# Fitting an antibody to aromatic and charged surfaces on a DUF2147 protein

A site that mixes oily and charged side chains poses two problems at once: a binder must cover the nonpolar surface, and it must compensate any polar group that it strips of water. The target here, a DUF2147 domain-containing protein from Gammaproteobacteria, presents a run of tryptophan, methionine and phenylalanine residues amid lysines and carboxylates.

Target sequence: MKMPLISTSLSVLCGLLLLTTAQAADPHSPVGQWKTIDDKSGKPKSIVQITEDNGILTGKIVELLEGAAEKTCSKCEGNLQDKPLVGMRILWDLKKDGDEWIDGKIFNPADGGTYTSKAKLSSNGKTLEVTGKWMFFSKQQQWQRVN

Starting antibody Fv: VH: EVQLQESGPSLVKPSQTLSLTCSVTGDSVTSGIWSWIRKFPGNKLEYMGYISYDGETNYHPSLKSRISITRDTSKNQYYLQLNSVTTEDTATYYCASVRKAVWGAGTTVTVSS VL: DIVLTQSPATLSVTPGDSVSLSCRASQSVDDDLHWYQQKSHESPRLLIKYASTRLSGIPSRFSGSGSGTDFTLSINSVETEDFGMYFCQQSQTSSPTFGGGTKLEIK

Computed backbone of the complex, before any changes:
């Protein structure tokens, strides 16, 4: 949106000059919205919103797409069992280290597992390579930045 | 409360295929990651491989030419096949839930003529 | 493959002693090092993940430390139930490996 357009007078002038947008994505930051892909079907599964607080990244599912098999977490345990996937934190504690974000956690609702995570941004900022590891398991996914 | 139980032959002849079953209760093989590990005489542990919730497998490179891990989701079981065994494959074989960090009790397999 | 060398091979102690078990990696594994206990005739049990994080239900007398190539499992005031084998395991690579184990036995 722009936007603008508009309108009114002097007060609009001051308030309107900020923004925003979906603000233009910083190609050097993972902050923003990312499309994830279902491993089995290859179809888009969700939109994840990554935010940053004091250099620490957190990611939450904000939308489910056609590749999502469920709307709630049937594989979750405890107080998250059968809770909605939208709003669920799935990525946290990632800290910047050079050109990567490391030592984080990622939760995969499809298997109910929490993994140690790192993320690396592509040079053009449009792809985020997300890795999850635990014991013998390691998996890497490519998330696509949403326009 | 996930429980895993290994089953299969206790004796296999050299050059044959070792086939083991892991029966899972308290969780689904379509959820999480399911592994095989073995312990040789002398207490040496070796990771063998896993099958993930979506059917994807990973195998230790030293076994890759001989190993197959599969599952039957209707029986809630997953399987190990190890081809062309030798006496060096004599070991206690464990199945394990990677996500829960829970192992089965193990089954001892001797490879001997 | 990354080789994990555990020492000593056997550690003979009296209940109440405090002990340290060593695991040395042939190359850095960062903090991707885990400790297991296996008592006689039992399944292995994960005690410590990521060098220092104790799993739920593991007594506080167990602790882990180290990073890179040198790791230690400490047991403060060994209890009779602690005797058995202890293994370290690295998950830094797609070819995870285990150490050869330390046997903790009663003196």
């Amino acid at each position: 949106m722009k936007m603008p357009l508009i309108s009114t007078s002097l007060s609009v002038l001051c308030g309107l000059l900020l923004l925003t947008t979906a603000q233009a994505a910083d190609p050097h930051s993972p902050v923003g919205q990312w499309k994830t892909i279902d491993d089995k079907s290859g179809k888009p599964k969700s939109i994840v919103q990554i935010t940053e607080d004091n250099g620490i990244l957190t990611g939450k599912i904000v939308e489910l797409l056609e590749g999502a098999a469920e709307k709630t977490c049937s594989k979750c345990e405890g107080n998250l069992q059968d809770k909605p996937l939208v709003g669920m934190r799935i990525l946290w504690d990632l800290k910047k280290d050079g050109d990567e974000w490391i030592d984080g956690k990622i939760f995969n609702p499809a298997d109910g597992g929490t993994y140690t995570s790192k993320a690396k941004l592509s040079s053009n900022g449009k792809t985020l390579e997300v890795t999850g590891k635990w014991m013998f398991f390691s998996k890497q996914q490519q998330w696509q930045r949403v326009n | 409360e996930v429980q895993l139980q290994e089953s299969g032959p206790s004796l296999v002849k050299p050059s044959q295929t070792l086939s083991l079953t892991c029966s899972v209760t308290g969780d689904s093989v379509t959820s999480g990651i399911w592994s095989w590990i073995r312990k040789f005489p002398g207490n040496k542990l070796e990771y063998m491989g896993y099958i993930s919730y979506d059917g994807e497998t990973n195998y230790h490179p030293s076994l890759k030419s001989r190993i197959s891990i599969t599952r039957d989701t209707s029986k809630n079981q997953y399987y190990l096949q190890l081809n062309s065994v030798t006496t060096e494959d004599t070991a206690t074989y464990y199945c394990a839930s990677v996500r829960k960090a829970v192992w089965g009790a193990g089954t001892t397999v001797t490879v001997s003529s | 493959d990354i080789v994990l060398t555990q020492s000593p091979a056997t550690l003979s102690v009296t209940p109440g002693d405090s002990v340290s078990l060593s695991c040395r990696a042939s190359q850095s594994v960062d903090d991707d090092l885990h400790w297991y206990q296996q008592k006689s005739h039992e399944s292995p049990r994960l005690l410590i993940k990521y060098a220092s994080t104790r799993l739920s239900g593991i007594p506080s007398r167990f602790s882990g430390s180290g990073s890179g190539t040198d790791f230690t499992l400490s047991i403060n005031s060994v209890e009779t139930e602690d005797f058995g084998m202890y293994f370290c395991q690295q998950s830094q690579t797609s070819s995870p490996t285990f150490g050869g184990g330390t046997k903790l036995e009663i003196k």

Antibody residues carry the prefix H: (heavy chain) or L: (light chain), target residues carry none, and numbering is sequential along each chain. All structures and effects described are computed, not measured, and real binding may differ. Each variant is built on, and compared with, the best design so far, called the incumbent.

## H:S52Y

H:Ser52, in CDR-H2, only grazes Phe137. For the H:S52Y variant, the predicted strength of binding grows, and it becomes the incumbent. The tyrosine lies against Phe137 and Lys139 and hydrogen-bonds to Asn108 and Asp111. A ring tipped with a hydroxyl probably suits this boundary between nonpolar and polar surface, which serine scarcely reaches.

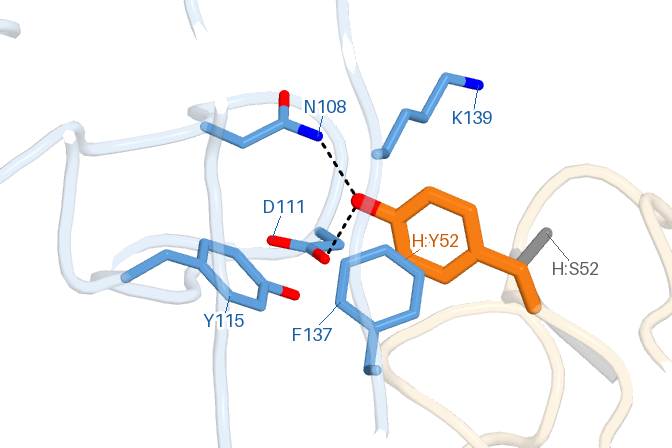
H:S52Y, with the old side chain gray, the new one orange, and target residues including Asn108, Asp111, Phe137 and Lys139 blue. Throughout, dashed lines are the polar contacts of just the one model drawn; the text follows the consensus of the predictions, so the two can differ.

## L:H34E

L:His34, in CDR-L1, rests against Met135. Modelled binding by the L:H34E variant trails far behind that of the incumbent. Glutamate hardly meets the methionine, and H:Ser31 loses its hydrogen bond to the Asp111 backbone. The likely cost is an uncompensated charge beside a nonpolar side chain.

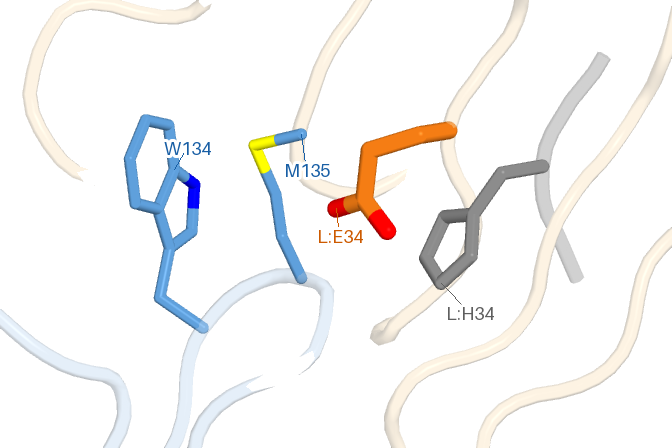
L:H34E beside Trp134 and Met135.

## H:Y50F

H:Tyr50, in CDR-H2, contacts Phe136 and Phe137. Applied to the incumbent, H:Y50F is predicted to disfavor binding strongly. The ring keeps Phe137 but loses Phe136. The missing hydroxyl may help to position it, although the contacts do not fully explain so large a penalty.

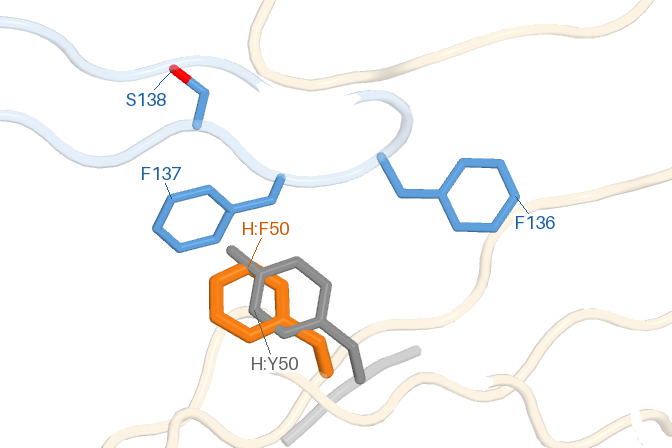
H:Y50F with Phe136, Phe137 and Ser138.

## L:S91I

L:Ser91, in CDR-L3, touches Met135 and Phe136, hydrogen-bonds to the Met135 backbone, and bonds through its own backbone to Lys133. The L:S91I change is expected to hurt binding. Isoleucine lies against Lys133, Trp134 and Met135, but the hydrogen bonds and the Phe136 contact vanish. The new packing apparently cannot repay those losses.

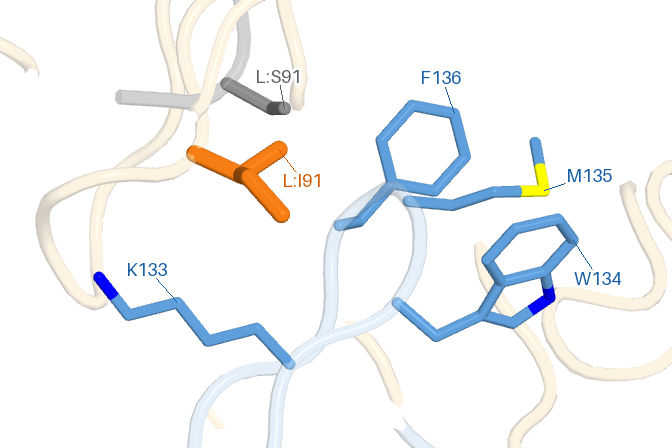
L:S91I alongside the stretch from Lys133 to Phe136.

## H:Y50W

This mutation enlarges H:Tyr50, the neighbor of Phe136 and Phe137, to tryptophan. The predicted hold on the target is neither tighter nor looser, so tyrosine stays. The indole retains both phenylalanines and hydrogen-bonds to the Phe136 backbone. Taken with H:Y50F, this suggests that the position prefers an aromatic ring bearing a polar group.

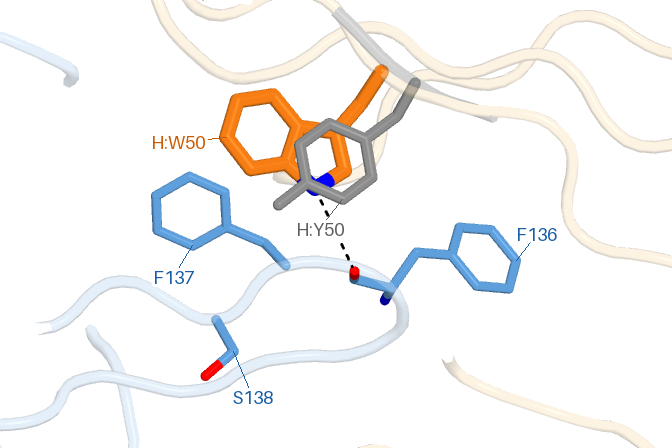
H:Y50W with Phe136, Phe137 and Ser138.

## H:Y50V + H:Y52H

H:Tyr50 covers Phe136 and Phe137, while H:Tyr52 reaches Asn108, Asp111, Phe137 and Lys139. For the H:Y50V + H:Y52H variant, the computed strength of binding shrinks sharply. No reliable bound arrangement emerges, so new contacts cannot be described. Reducing both side chains plausibly undermines the packing around Phe137, but their shares cannot be separated.

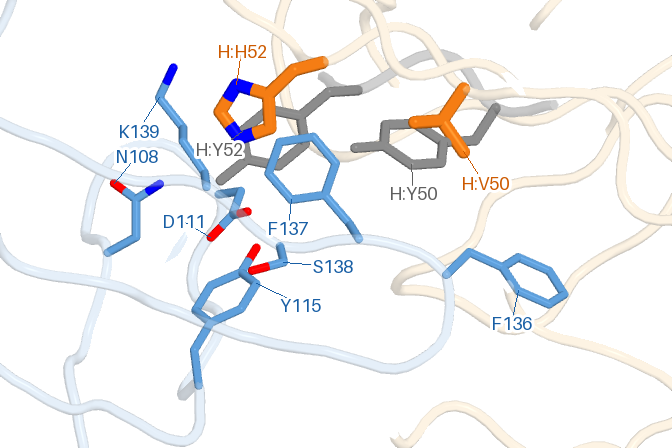
H:Y50V + H:Y52H with Asn108, Asp111, Phe136, Phe137 and Lys139.

## H:S31D + H:S35T + H:Y53I + L:K49E

H:Ser31 hydrogen-bonds to the Asp111 backbone, and H:Tyr53 leans on Ala110 and Asp111. H:Ser35 skims Phe136, as framework L:Lys49 does Trp134 and Met135. Predicted binding by the variant mutated at all four resembles that of the incumbent, which is retained.

H:Asp31 forms salt bridges with Lys40 and Lys75, and H:Ile53 meets Asp39, Lys40 and Asp111. H:Thr35 settles on Phe136 and L:Glu49 on Trp134. Meanwhile H:Arg99 shifts from Asp111 toward Thr114, Tyr115 and Trp134, and hydrogen bonds from H:Thr30 to Lys75 and H:Val98 to Trp134 disappear. Gains and losses may simply cancel.

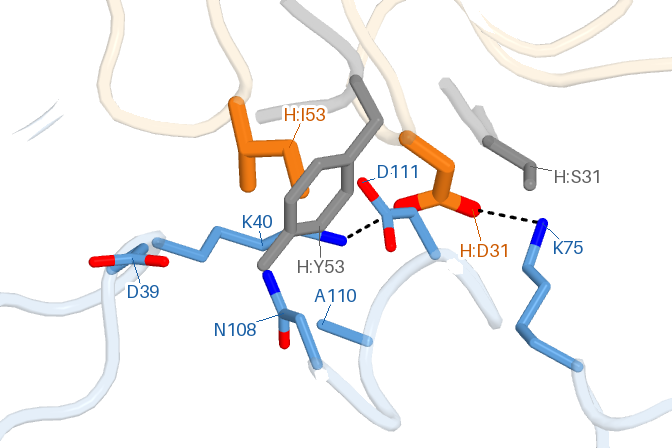
H:S31D + H:Y53I with Asp39, Lys40, Lys75, Ala110 and Asp111.

## H:G32Y + L:H34D + L:S91L + L:P96I

H:Gly32 makes only glancing contact with Asp111. L:His34 touches Met135, L:Ser91 hydrogen-bonds to Lys133 and Met135, and L:Pro96 abuts Phe136. Applied together, the four mutations strongly disfavor modelled binding.

H:Tyr32 spreads over Asp111, Gly113, Tyr115 and Trp134, and L:Leu91 and L:Ile96 maintain nonpolar contact with Phe136. However, the hydrogen bonds of L:Ser91 are gone, and L:Asp34 scarcely reaches Met135. These defects echo L:S91I and L:H34E and are plausible causes, though neither is isolated here.

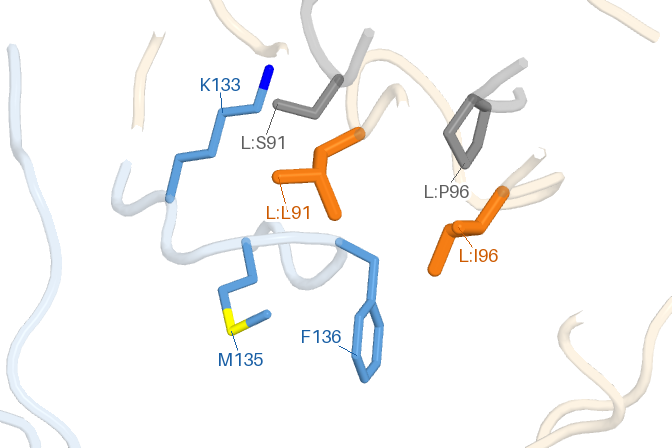
L:S91L + L:P96I with Lys133, Met135 and Phe136.

## H:Y52N

H:Tyr52 bonds to Asn108 and Asp111 while lying against Phe137 and Lys139. The H:Y52N change is predicted to hurt binding. Asparagine keeps only a faint contact with Lys139, and elsewhere L:Tyr50 gains a hydrogen bond to Thr116 as H:Thr30 loses its bond to Lys75. Polarity without the ring's reach appears insufficient, as with the original serine.

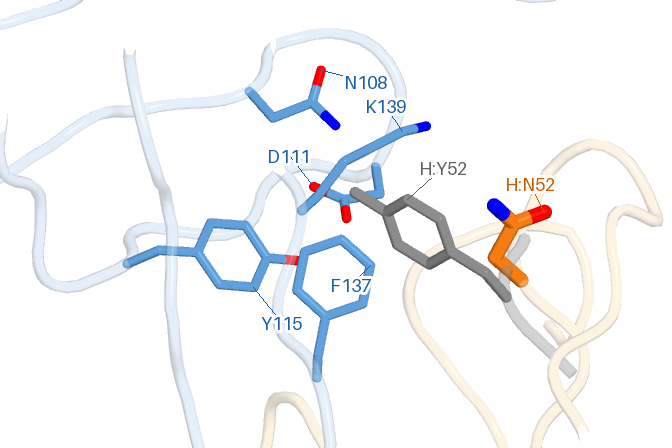
H:Y52N with Asn108, Asp111, Phe137 and Lys139.

## H:I33L + H:Y52T + H:G55D + H:R99N

H:Ile33 contacts Tyr115 and Phe137, H:Tyr52 links Phe137 to the polar patch at Asp111, and H:Gly55 has no lasting partner. H:Arg99, in CDR-H3, bonds to the Asp111 backbone and touches Gly113. With all four mutated, the computed hold on the target is far looser.

H:Leu33 merely brushes Phe137, H:Asn99 does little more at Tyr115 and Trp134, and neither H:Thr52 nor H:Asp55 engages steadily. H:Glu56 also comes near the like-charged Asp39. Losing the tyrosine probably contributes, given H:Y52N, but the blame cannot be apportioned.

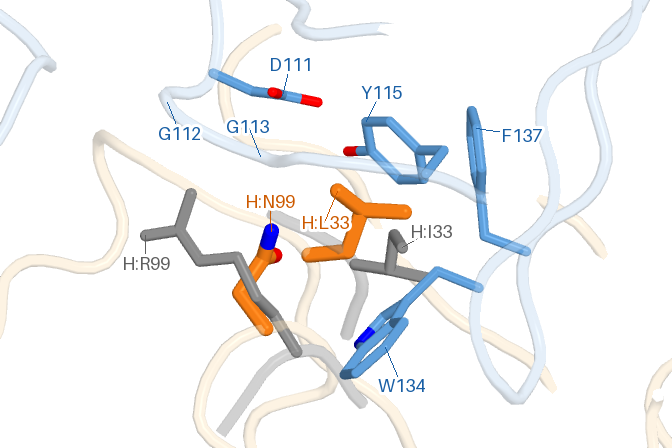
H:I33L + H:R99N with Asp111, Gly113, Tyr115, Trp134 and Phe137.

## H:R99N + L:V29I + L:S91T + L:P96A

H:Arg99 engages Asp111 and Gly113, L:Ser91 holds Lys133, Met135 and Phe136, and L:Pro96 borders Phe136. L:Val29 makes no consistent contact. For this combined variant, the predicted strength of binding grows, and all four mutations pass into the incumbent.

H:Asn99 hydrogen-bonds to Tyr115, L:Ala96 still meets Phe136, and L:Ile29 remains uninvolved. L:Thr91 preserves the serine's interactions, probably because it has the hydroxyl that isoleucine and leucine lack. No single mutation can be credited, and H:R99N also occurs in the much poorer preceding variant.

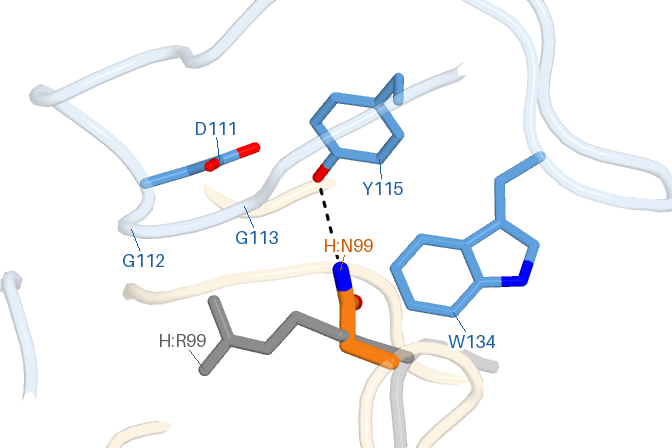
H:R99N with Asp111, Gly113, Tyr115 and Trp134.

## H:S35R

In the new incumbent, H:Ser35 of CDR-H1 sits against Phe136. Expected binding by the H:S35R variant falls far short of the incumbent's. The complex has no trustworthy predicted geometry. A space that accepts serine, and threonine in an earlier combination, probably cannot house a long, charged side chain.

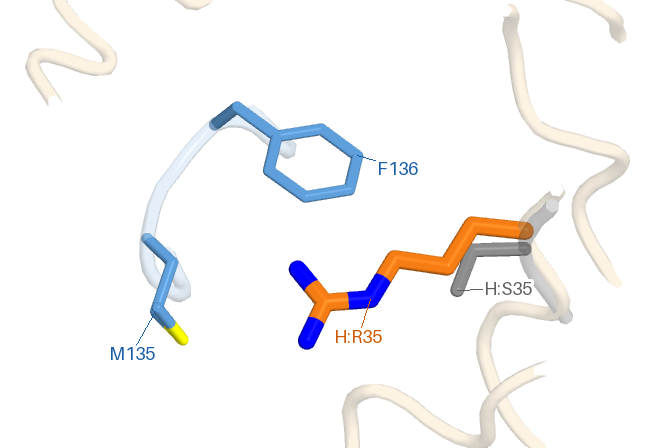
H:S35R beside Met135 and Phe136.

## H:D54N

H:Asp54, in CDR-H2, forms a salt bridge with Lys139. Applied to the incumbent, H:D54N is roughly neutral for predicted binding and is not kept. Asparagine has only marginal contact with Asp39, Lys40 and Lys139. The bridge may be worth little, or its loss may be offset by removing a negative charge near Asp39.

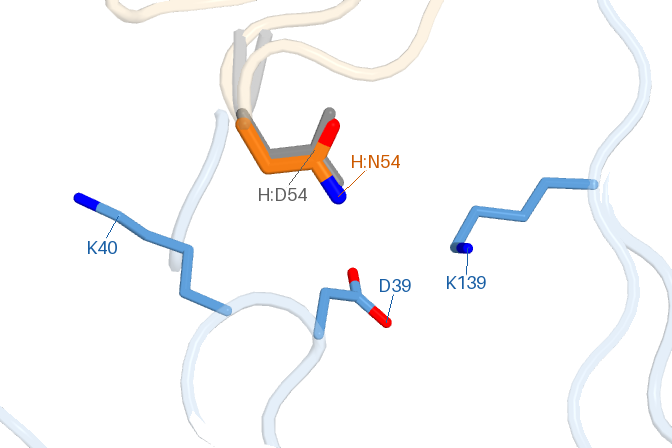
H:D54N with Asp39, Lys40 and Lys139.

## H:S31R + H:A101L

H:Ser31 bonds to the Asp111 backbone, whereas H:Ala101 of CDR-H3 has no stable contact. The H:S31R + H:A101L change helps modelled binding, and this variant becomes the incumbent.

H:Arg31 pairs with Glu77 in a salt bridge and hydrogen-bonds to the Lys75 backbone, while H:Leu101 reaches Trp134 and Met135. Charge pairing and added nonpolar burial could each contribute. Together they seem to outweigh the lost contacts of H:Thr30 with Lys75, H:Ser35 with Phe136 and H:Asp54 with Lys139.

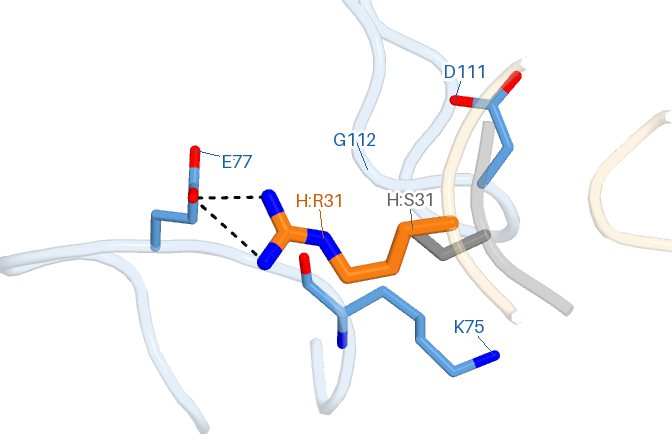
H:S31R with Lys75, Glu77 and Asp111.

## H:V98P + L:Y50H

H:Val98 lies against Met135 and Phe136 and bonds through its backbone to Trp134. L:Tyr50, in CDR-L2, hydrogen-bonds to the Met135 backbone. With H:V98P + L:Y50H, the predicted hold is much looser, and the incumbent stands.

Proline keeps Trp134 and Phe136 but loses Met135, and histidine fails to reproduce the tyrosine's bond. H:Gly32 and H:Ile33 also lose interactions with Asp111 and Tyr115, respectively, although CDR-H2 gains bonds to Ser138 and Lys139. A poorer enclosure of Met135 is a likely cause, to which either mutation may contribute.

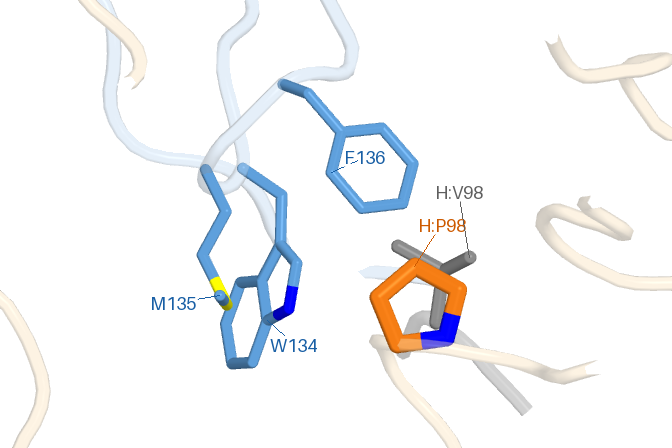
H:V98P with Trp134, Met135 and Phe136.

## What the site asks of a binder

The best design carries H:S31R + H:S52Y + H:R99N + H:A101L + L:V29I + L:S91T + L:P96A and is predicted to bind far better than the starting Fv, with a confidently modelled interface.

Final sequence: VH: EVQLQESGPSLVKPSQTLSLTCSVTGDSVTRGIWSWIRKFPGNKLEYMGYIYYDGETNYHPSLKSRISITRDTSKNQYYLQLNSVTTEDTATYYCASVNKLVWGAGTTVTVSS VL: DIVLTQSPATLSVTPGDSVSLSCRASQSIDDDLHWYQQKSHESPRLLIKYASTRLSGIPSRFSGSGSGTDFTLSINSVETEDFGMYFCQQTQTSSATFGGGTKLEIK

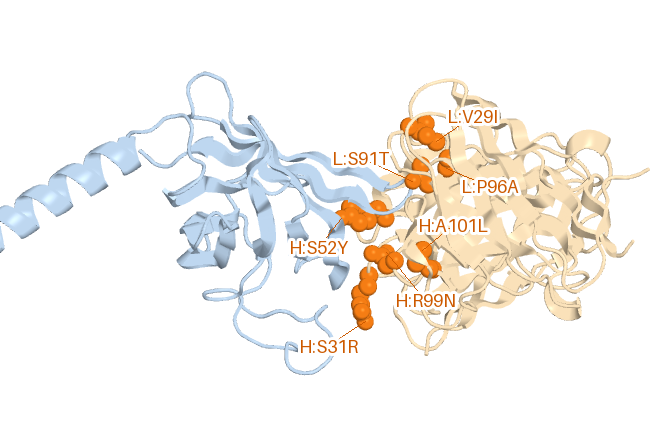
The whole final complex, with the target pale blue, the binder pale orange, and side chains that differ from the start as orange spheres.

The predictions favor a close, largely uncharged enclosure of the stretch from Trp134 to Phe137. Aliphatic H:Ile33, H:Val98 and H:Leu101 line it together with H:Tyr47 and L:His34, while H:Ser35 and L:Ala96 are small. They also favor side chains that combine packing with a polar group: tyrosine at H:52, tyrosine or tryptophan at H:50, and serine or threonine at L:91. Support for H:Asn99 and L:Tyr50 as hydrogen-bond partners, and for the aliphatic lining, comes only from combined mutations.

Around this center, the best model pairs H:Arg31 and H:Lys100 with Glu77, H:Glu56 with Lys139, and L:Asp32 with Lys133, although gaining or losing a salt bridge need not shift predicted binding. The predictions argue against an acid at L:34 beside Met135, a bulky charge at H:35 beside Phe136, a purely nonpolar side chain at H:50 or L:91, and a short one at H:52.